The target was a thioredoxin from Neoptera, a member of a family of small proteins best known for thiol-disulfide exchange. The site was a mostly helical surface, bordered by loops and a short stretch of strand.

Target sequence: MKKFVRNITSSSNLHKLITIKNNDEFLSKVMNSENPVIVNFHAEWCEPCHILTPKMKELVEHKDNIDLAIVDVENHAELVHTFEVKAVPAVIAVKNGLVVDKFIGLVDTSMIENLINKLDKKI

Starting design, a 64-residue minibinder: GKEEFAREFREAARLARKYKREGNKEEAKKAILEMIRLLLKNQHLDMSGEEREAYIQEYKRVLQ

Predicted structure:
């Protein structure tokens, strides 16, 4: 079981995982998305982010109905302001243009698993 | 409360539409982000699902 890492992921959905480059892309791929989107705010200097962000990618890679967007807080001050992201890691969930969940600072794997399960349920 | 939120949201929408007409894409996007911020900040208000959906549809309409 040694060192399998990488590129087991294959997505038929071009919008499934995206690193946000600008406000226009965020608005189109997150706020106007047909799928629920989990948005991860992270930074290179954020030690917990180095574990959480890759784990989030793994957790959504087999979910065709949930997208993941990554926002680097160093490059997106307007989004940080909009969503009042006061600490990283931070996670929001957007469904039909509405923020339905928001976790700031203390975000762990089980919180993300619960969020994914919640977004998966129709009801 | 809800009246102040509605006023602020309407003003942000007005600005977003103004900037779109002027071709000022960056300021229009900032104004749309302000509409979103106002809606998120005021999610605690006693707002019906229909009211909330109307605000969502308004910012989405400005996005188009």
């Amino acid at each position: 079981m040694k060192k399998f890492v990488r590129n087991i992921t294959s997505s038929s959905n071009l919008h499934k995982l995206i690193t946000i480059k600008n406000n226009d892309e965020f608005l189109s791929k997150v706020m106007n998305s047909e799928n629920p989107v989990i948005v991860n705010f992270h930074a290179e200097w954020c030690e917990p982010c180095h574990i959480l962000t890759p784990k989030m990618k793994e957790l959504v890679e087999h979910k065709d109905n949930i997208d993941l967007a990554i926002v680097d807080v160093e490059n997106h001050a307007e989004l940080v302001h909009t969503f009042e992201v006061k600490a990283v890691p931070a996670v929001i969930a957007v469904k039909n243009g509405l923020v339905v969940d928001k976790f700031i600072g203390l975000v762990d794997t089980s919180m993300i698993e619960n969020l994914i399960n919640k977004l998966d349920k129709k009801i | 409360g809800k009246e102040e939120f509605a006023r602020e949201f309407r003003e942000a929408a007005r600005l977003a539409r103004k900037y779109k007409r002027e071709g000022n894409k960056e300021e229009a996007k900032k104004a749309i982000l302000e509409m979103i911020r106002l809606l998120l900040k005021n999610q605690h208000l006693d707002m019906s699902g229909e009211e909330r959906e109307a605000y969502i549809q308004e910012y989405k309409r400005v996005l188009q």

On the target, Leu27, Met31, Leu79, Phe83, Leu98 and Val99 offered hydrophobic surface, with polar residues such as Asn23, Asp24, Asn32 and Glu84 alongside. The binder met this site with its second and third helices. Each step edited the baseline, meaning the best design so far. All structures and outcomes came from a prediction model, with nothing measured in a lab.

## Step 1: Lys29 to Val

Changing Lys29 to Val in binder helix 2 was predicted to strengthen binding. Both side chains lay against target Asn23, Asp24 and Leu27, so the gain involved no new partner. A compact, nonpolar residue probably fitted beside Leu27 more easily than a long, flexible lysine. Val29 entered the baseline.

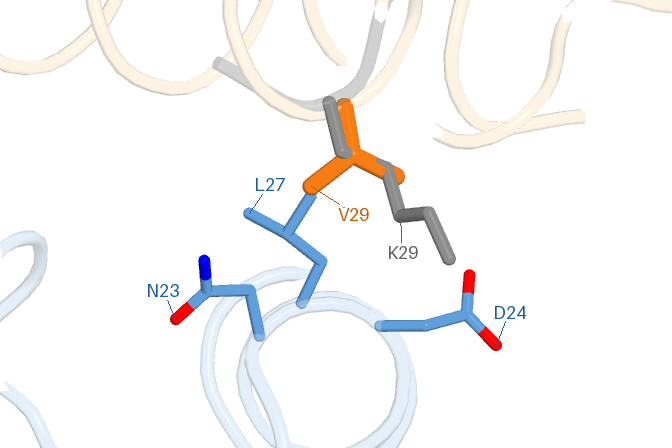
Lys29 to Val beside target Asn23, Asp24 and Leu27, with the old side chain gray, the new one orange and target residues blue. Throughout, dashed lines are the polar contacts of just the one model drawn; the text goes by what most predictions agree on, which may be fewer bonds.

## Step 2: Leu33 to Asn

The edit of Leu33 to Asn, one turn along helix 2, scored far below the baseline. Leucine had rested against target Asn23, Leu27 and Leu79, whereas the variant could not be placed reliably on the target at all. A polar amide was presumably a poor partner for the two target leucines, and Leu33 stayed.

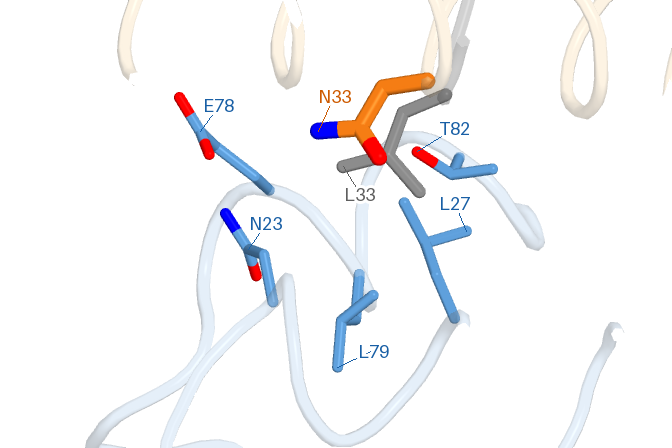
Leu33 to Asn, overlaid on the earlier pose, with target Asn23, Leu27 and Leu79.

## Step 3: Leu33 to Lys

Changing Leu33 to Lys also sharply reduced predicted binding and was discarded. Again the binding geometry was too uncertain to assign new contacts. Lysine has a hydrocarbon stem, but its charged tip is costly to bury. Together, the two substitutions suggested that target Leu27 and Leu79 needed a hydrophobic neighbour here.

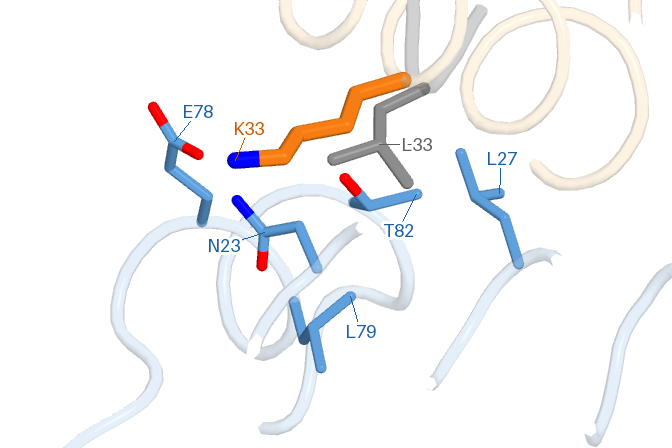
Leu33 to Lys, overlaid on the earlier pose, with target Asn23, Leu27 and Leu79.

## Step 4: Arg37 to Lys

With Arg37 to Lys in helix 2, the modelled interaction got weaker. Lysine kept the positive charge and the contacts with target His81 and Thr82, and even added a hydrogen bond to His81. The contacts therefore did not explain the loss, although arginine's broad, flat end may have covered this surface better. Arg37 was retained.

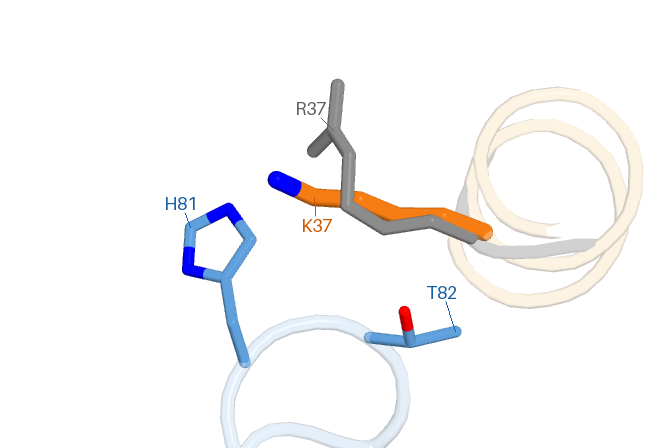
Arg37 to Lys next to target His81 and Thr82.

## Step 5: Tyr59 to Leu

In helix 3, Tyr59 to Leu was predicted to be deleterious. Tyrosine had touched target Met31 and Gly97 and hydrogen-bonded to the Gly97 backbone, while leucine found no consistent partner. Binder Leu63 picked up target Met31, but binder Leu33 and Ile56 lost target Leu27 and Gly97, respectively. The ring's reach and its hydroxyl both plausibly mattered, and Tyr59 stayed.

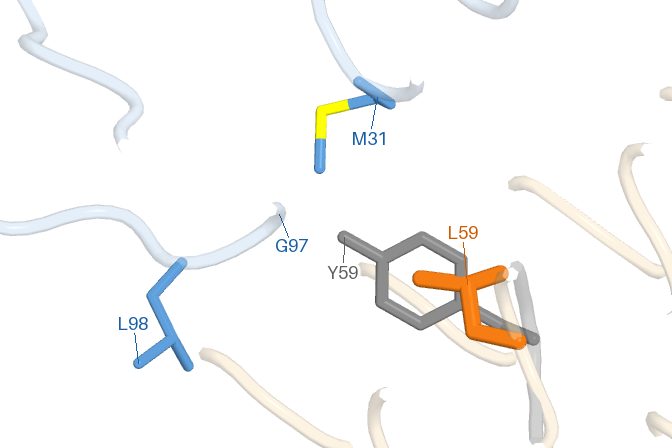
Tyr59 to Leu with target Met31, Gly97 and Leu98.

## Step 6: Lys30 to Tyr and Tyr59 to Thr

Combining Lys30 to Tyr with Tyr59 to Thr greatly reduced predicted binding. On helix 2, Tyr30 still touched target Glu78, though it could not complement that residue's charge. Thr59 lost the contacts with target Met31 and Gly97, including the hydrogen bond, and several other binder contacts shifted.

The loss at position 59 resembled step 5, but the damage could not be divided between the two edits. Neither was kept.

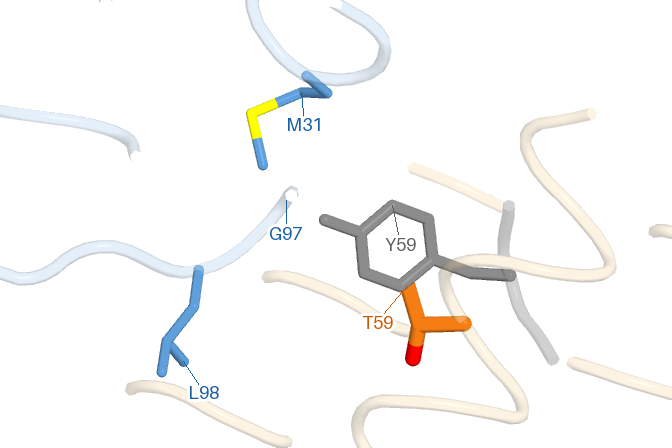
Tyr59 to Thr with target Met31, Gly97 and Leu98.

## Step 7: Lys25 to Arg

Predicted binding improved with Lys25 to Arg in helix 2. Both residues formed a salt bridge with target Asp24, so the difference may have been geometric: arginine's guanidinium group can engage both oxygens of a carboxylate. The baseline now carried Arg25 and Val29.

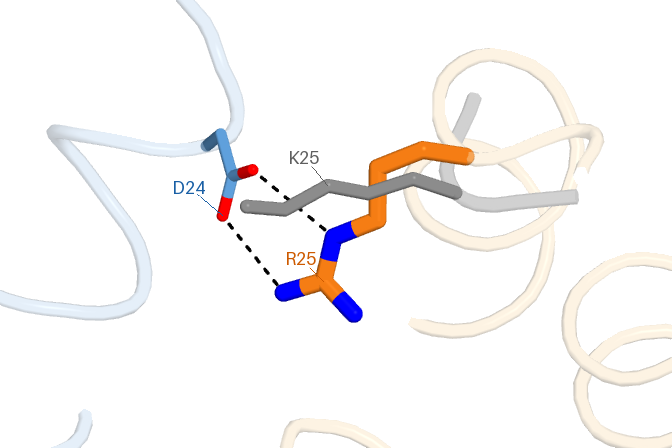
Lys25 to Arg beside target Asp24.

## Step 8: Lys41 to Arg

Farther along helix 2, Lys41 to Arg was predicted to be about neutral. Lysine had only grazed target Glu84, and arginine formed a salt bridge with it, while binder Gln43 lost contact with target Leu98. These changes may have cancelled, or the new ion pair may simply have been worth little. The edit was not adopted.

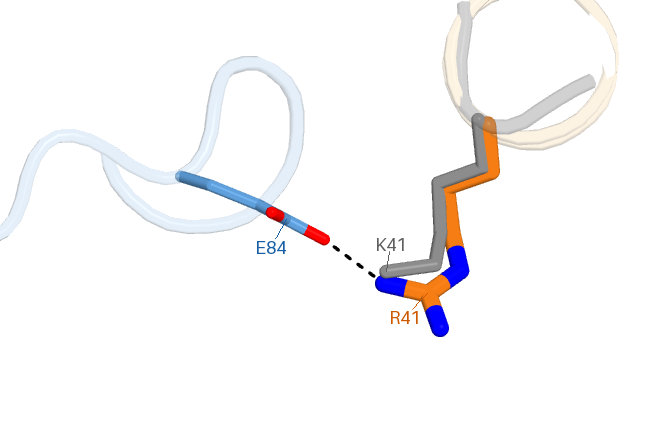
Lys41 to Arg beside target Glu84.

## Step 9: Leu45 to Gly

Changing Leu45 to Gly in a binder loop left predicted binding essentially unchanged. Neither residue engaged the target consistently, which probably explained the tolerance. Contacts elsewhere were reshuffled without a net gain: for example, binder Lys60 gained a hydrogen bond to the backbone of target Asn96, while binder Gln43 lost one to that of target Val99. The baseline kept Leu45.

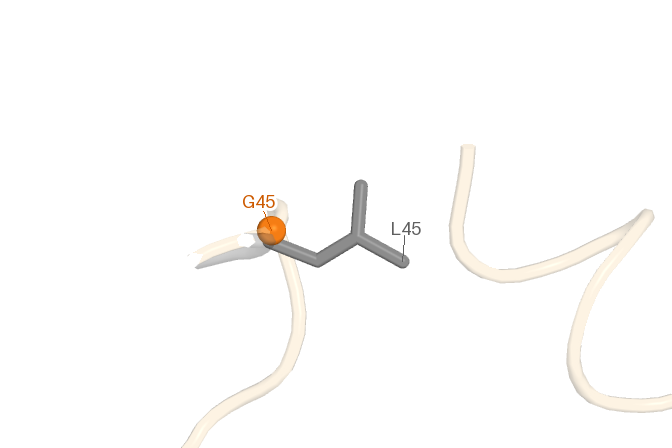
Leu45 to Gly, with the old binder overlaid on the new pose and no target residue near enough to draw.

## Step 10: Leu40 to Ile and Lys60 to Leu

When Leu40 to Ile and Lys60 to Leu were made together, the modelled interaction got stronger. On helix 2, Ile40 kept target Phe83 and exchanged Val99 for Glu84. On helix 3, Lys60 had merely brushed target Met31, Asn32, Asn96 and Gly97, whereas Leu60 settled against Gly97. Glycine leaves its backbone accessible, which may have suited a nonpolar neighbour.

Binder Arg25, Tyr59 and Leu63 also gained packing against target Asp24, Leu98 and Met31, respectively. In exchange, binder Lys30 lost its contact and salt bridge with target Glu78, and binder Leu33 lost target Leu27. Neither edit was tested alone, so the credit belonged to the pair, and both joined the baseline.

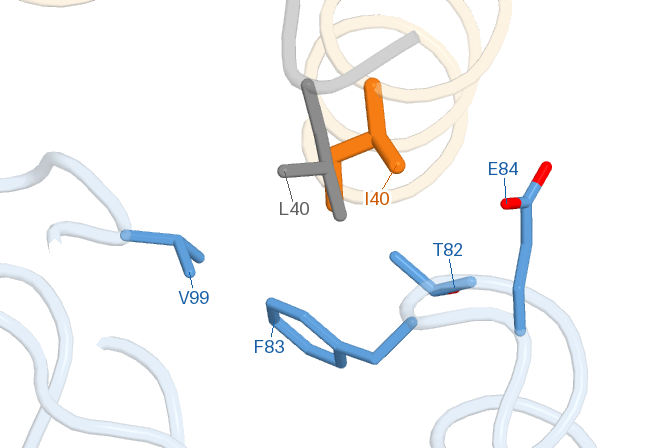
Leu40 to Ile among target Thr82, Phe83, Glu84 and Val99.

## Step 11: Val29 to Ala and Ile36 to Val

Two helix 2 edits, Val29 to Ala and Ile36 to Val, together scored about level with the baseline. Ala29 kept target Asn23 and Asp24 but no longer reached Leu27, which binder Leu33 touched instead. Val36 retained target Met31, Thr82 and Phe83. Binder Ile40 lost target Glu84, and the backbone of binder Leu63 lost its hydrogen bond to target Asn32.

Modest nonpolar trimming seemed tolerable, at least in this combination, but neither edit was carried forward.

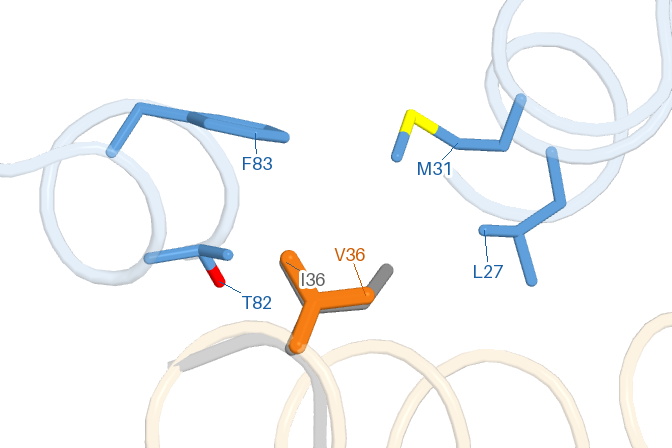
Ile36 to Val among target Leu27, Met31, Thr82 and Phe83.

## Step 12: Val29 to Tyr

Val29 to Tyr was predicted to weaken binding severely. Tyrosine still touched target Asn23 and Leu27 but lost Asp24. Nearby, binder Arg25 stopped packing against target Asp24, and binder Leu33 shifted from target Asn23 to Thr82. The ring probably crowded this corner, consistent with valine having outscored the longer lysine. Val29 stayed.

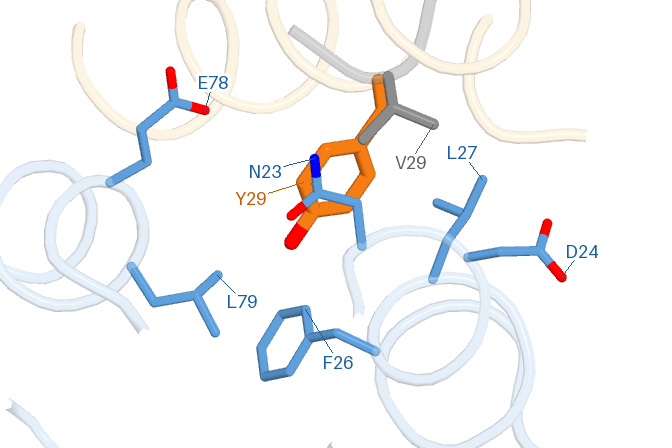
Val29 to Tyr with nearby target residues including Asn23, Asp24 and Leu27.

## Step 13: Leu60 to Asp

The modelled interaction became much weaker with Leu60 to Asp. Leucine's contact with target Gly97 disappeared, and aspartate made no lasting contact of its own. The hydrogen bond between the backbone of binder Leu63 and target Asn32 went too. A short, charged side chain likely preferred water to lying against the target loop, so the baseline kept Leu60.

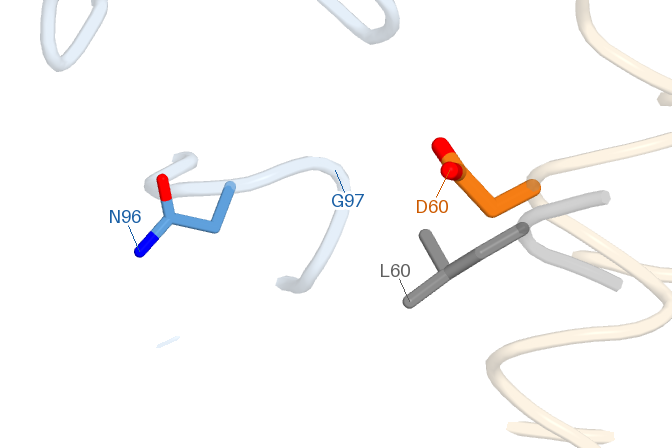
Leu60 to Asp near target Asn96 and Gly97.

## Step 14: Ile36 to Ser

Ile36 to Ser scored far below the baseline and was dropped. Isoleucine had fitted against target Met31, Thr82 and Phe83, but serine only skimmed Met31 and Phe83. Although binder Leu33 gained target Leu27 and Thr82, binder Tyr59 and Leu60 both lost their packing against target Gly97. A small polar residue probably left the hydrophobic centre underfilled, with effects that reached helix 3.

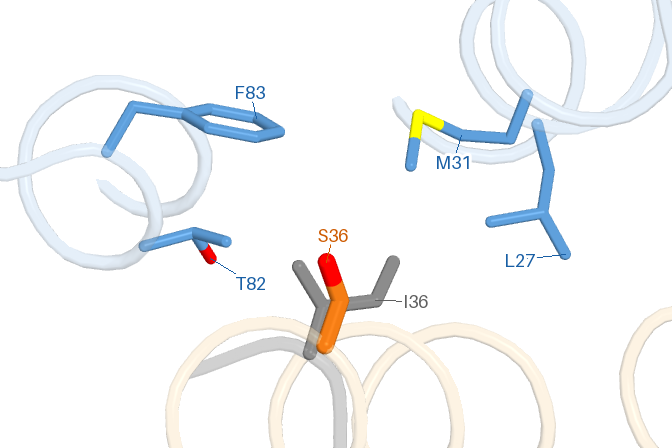
Ile36 to Ser among target Leu27, Met31, Thr82 and Phe83.

## Step 15: Ile40 to Val

Predicted binding was reduced by Ile40 to Val. Valine kept target Phe83 but no longer reached Glu84. Both side chains are nonpolar and beta-branched, so isoleucine's extra carbon apparently supplied useful packing. Ile40 remained.

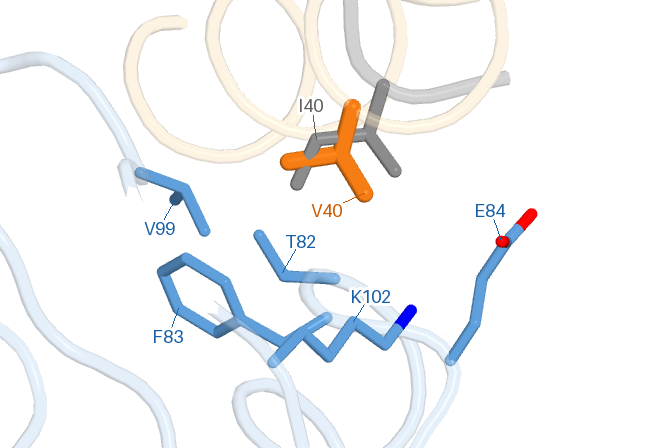
Ile40 to Val with nearby target residues including Phe83, Glu84 and Val99.

## Step 16: Leu63 to Gln

Near the end of helix 3, Leu63 to Gln was predicted to be strongly deleterious. Leucine had lain against target Met31 and Asn32, with its own backbone hydrogen-bonded to Asn32. Glutamine kept only Met31, and binder Ile40 also lost target Glu84. Leucine's nonpolar bulk may have held the helix end in position for that hydrogen bond, and it was retained.

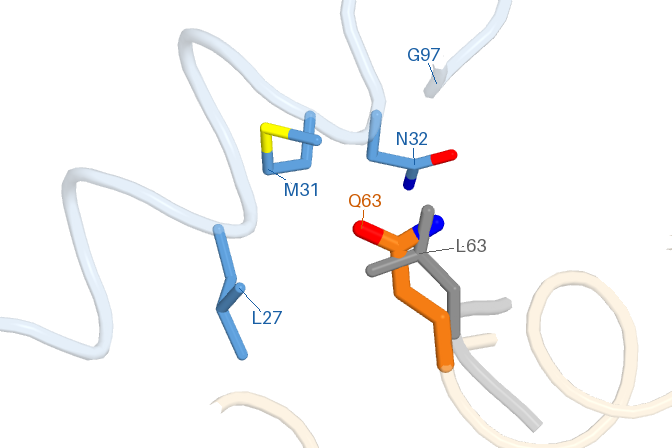
Leu63 to Gln near target Leu27, Met31, Asn32 and Gly97.

## Step 17: Ile36 to Leu

Ile36 to Leu scored below the baseline and was not kept. Leucine touched the same target residues, Met31, Thr82 and Phe83. Binder Leu33 regained target Leu27, but binder Ile40 and Tyr59 lost packing against target Glu84 and Gly97, respectively. Since valine had been tolerated in step 11, albeit alongside another edit, this position may have preferred a beta-branched shape.

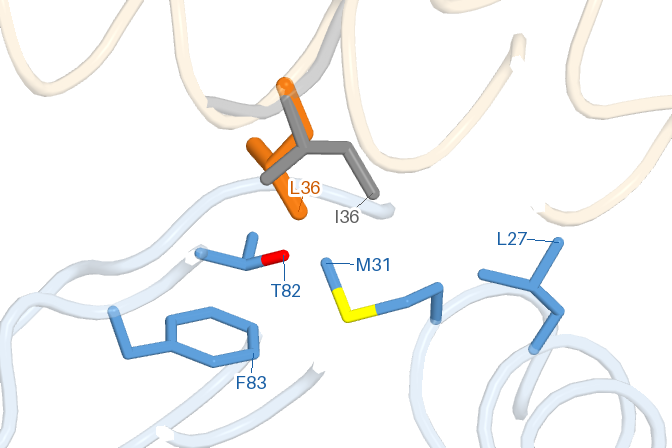
Ile36 to Leu among target Leu27, Met31, Thr82 and Phe83.

## The final design and what the predictions favored

The best design was the baseline set in step 10, carrying Lys25 to Arg, Lys29 to Val, Leu40 to Ile and Lys60 to Leu. It scored far above the starting design, and its interface was predicted with confidence.

Final sequence: GKEEFAREFREAARLARKYKREGNREEAVKAILEMIRLLIKNQHLDMSGEEREAYIQEYLRVLQ

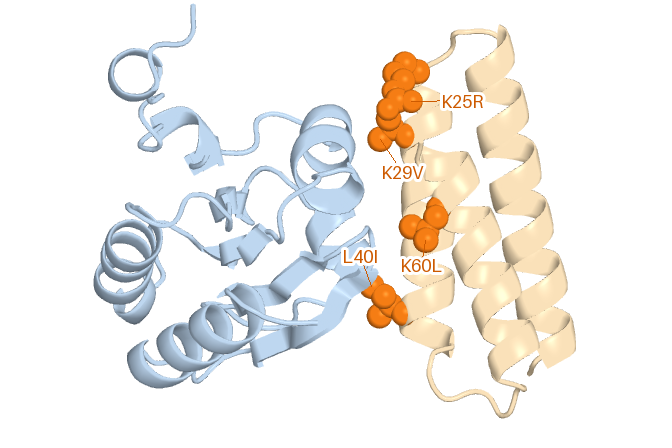
The final complex, with the target pale blue, the binder pale orange and side chains that differ from the start as orange spheres.

The predictions favored a closely fitted hydrophobic stripe along binder helix 2. That meant a compact residue at 29 beside target Leu27, leucine at 33 against target Leu79, a beta-branched nonpolar residue at 36 against target Met31 and Phe83, and isoleucine at 40 reaching target Phe83 and Glu84. Arginine was preferred to lysine at 25, opposite target Asp24, and at 37, over target His81 and Thr82, but offered no advantage at 41.

On helix 3, they favored tyrosine at 59, hydrogen-bonded to the backbone of target Gly97, with leucine at 60 against the same glycine and leucine at 63 against target Met31 and Asn32.

The predictions argued against polar or charged replacements at binder positions 33, 36, 60 and 63, a bulky ring at 29, and shorter side chains at 40 or 59. Even among hydrophobic residues shape mattered, with isoleucine favored over leucine at 36.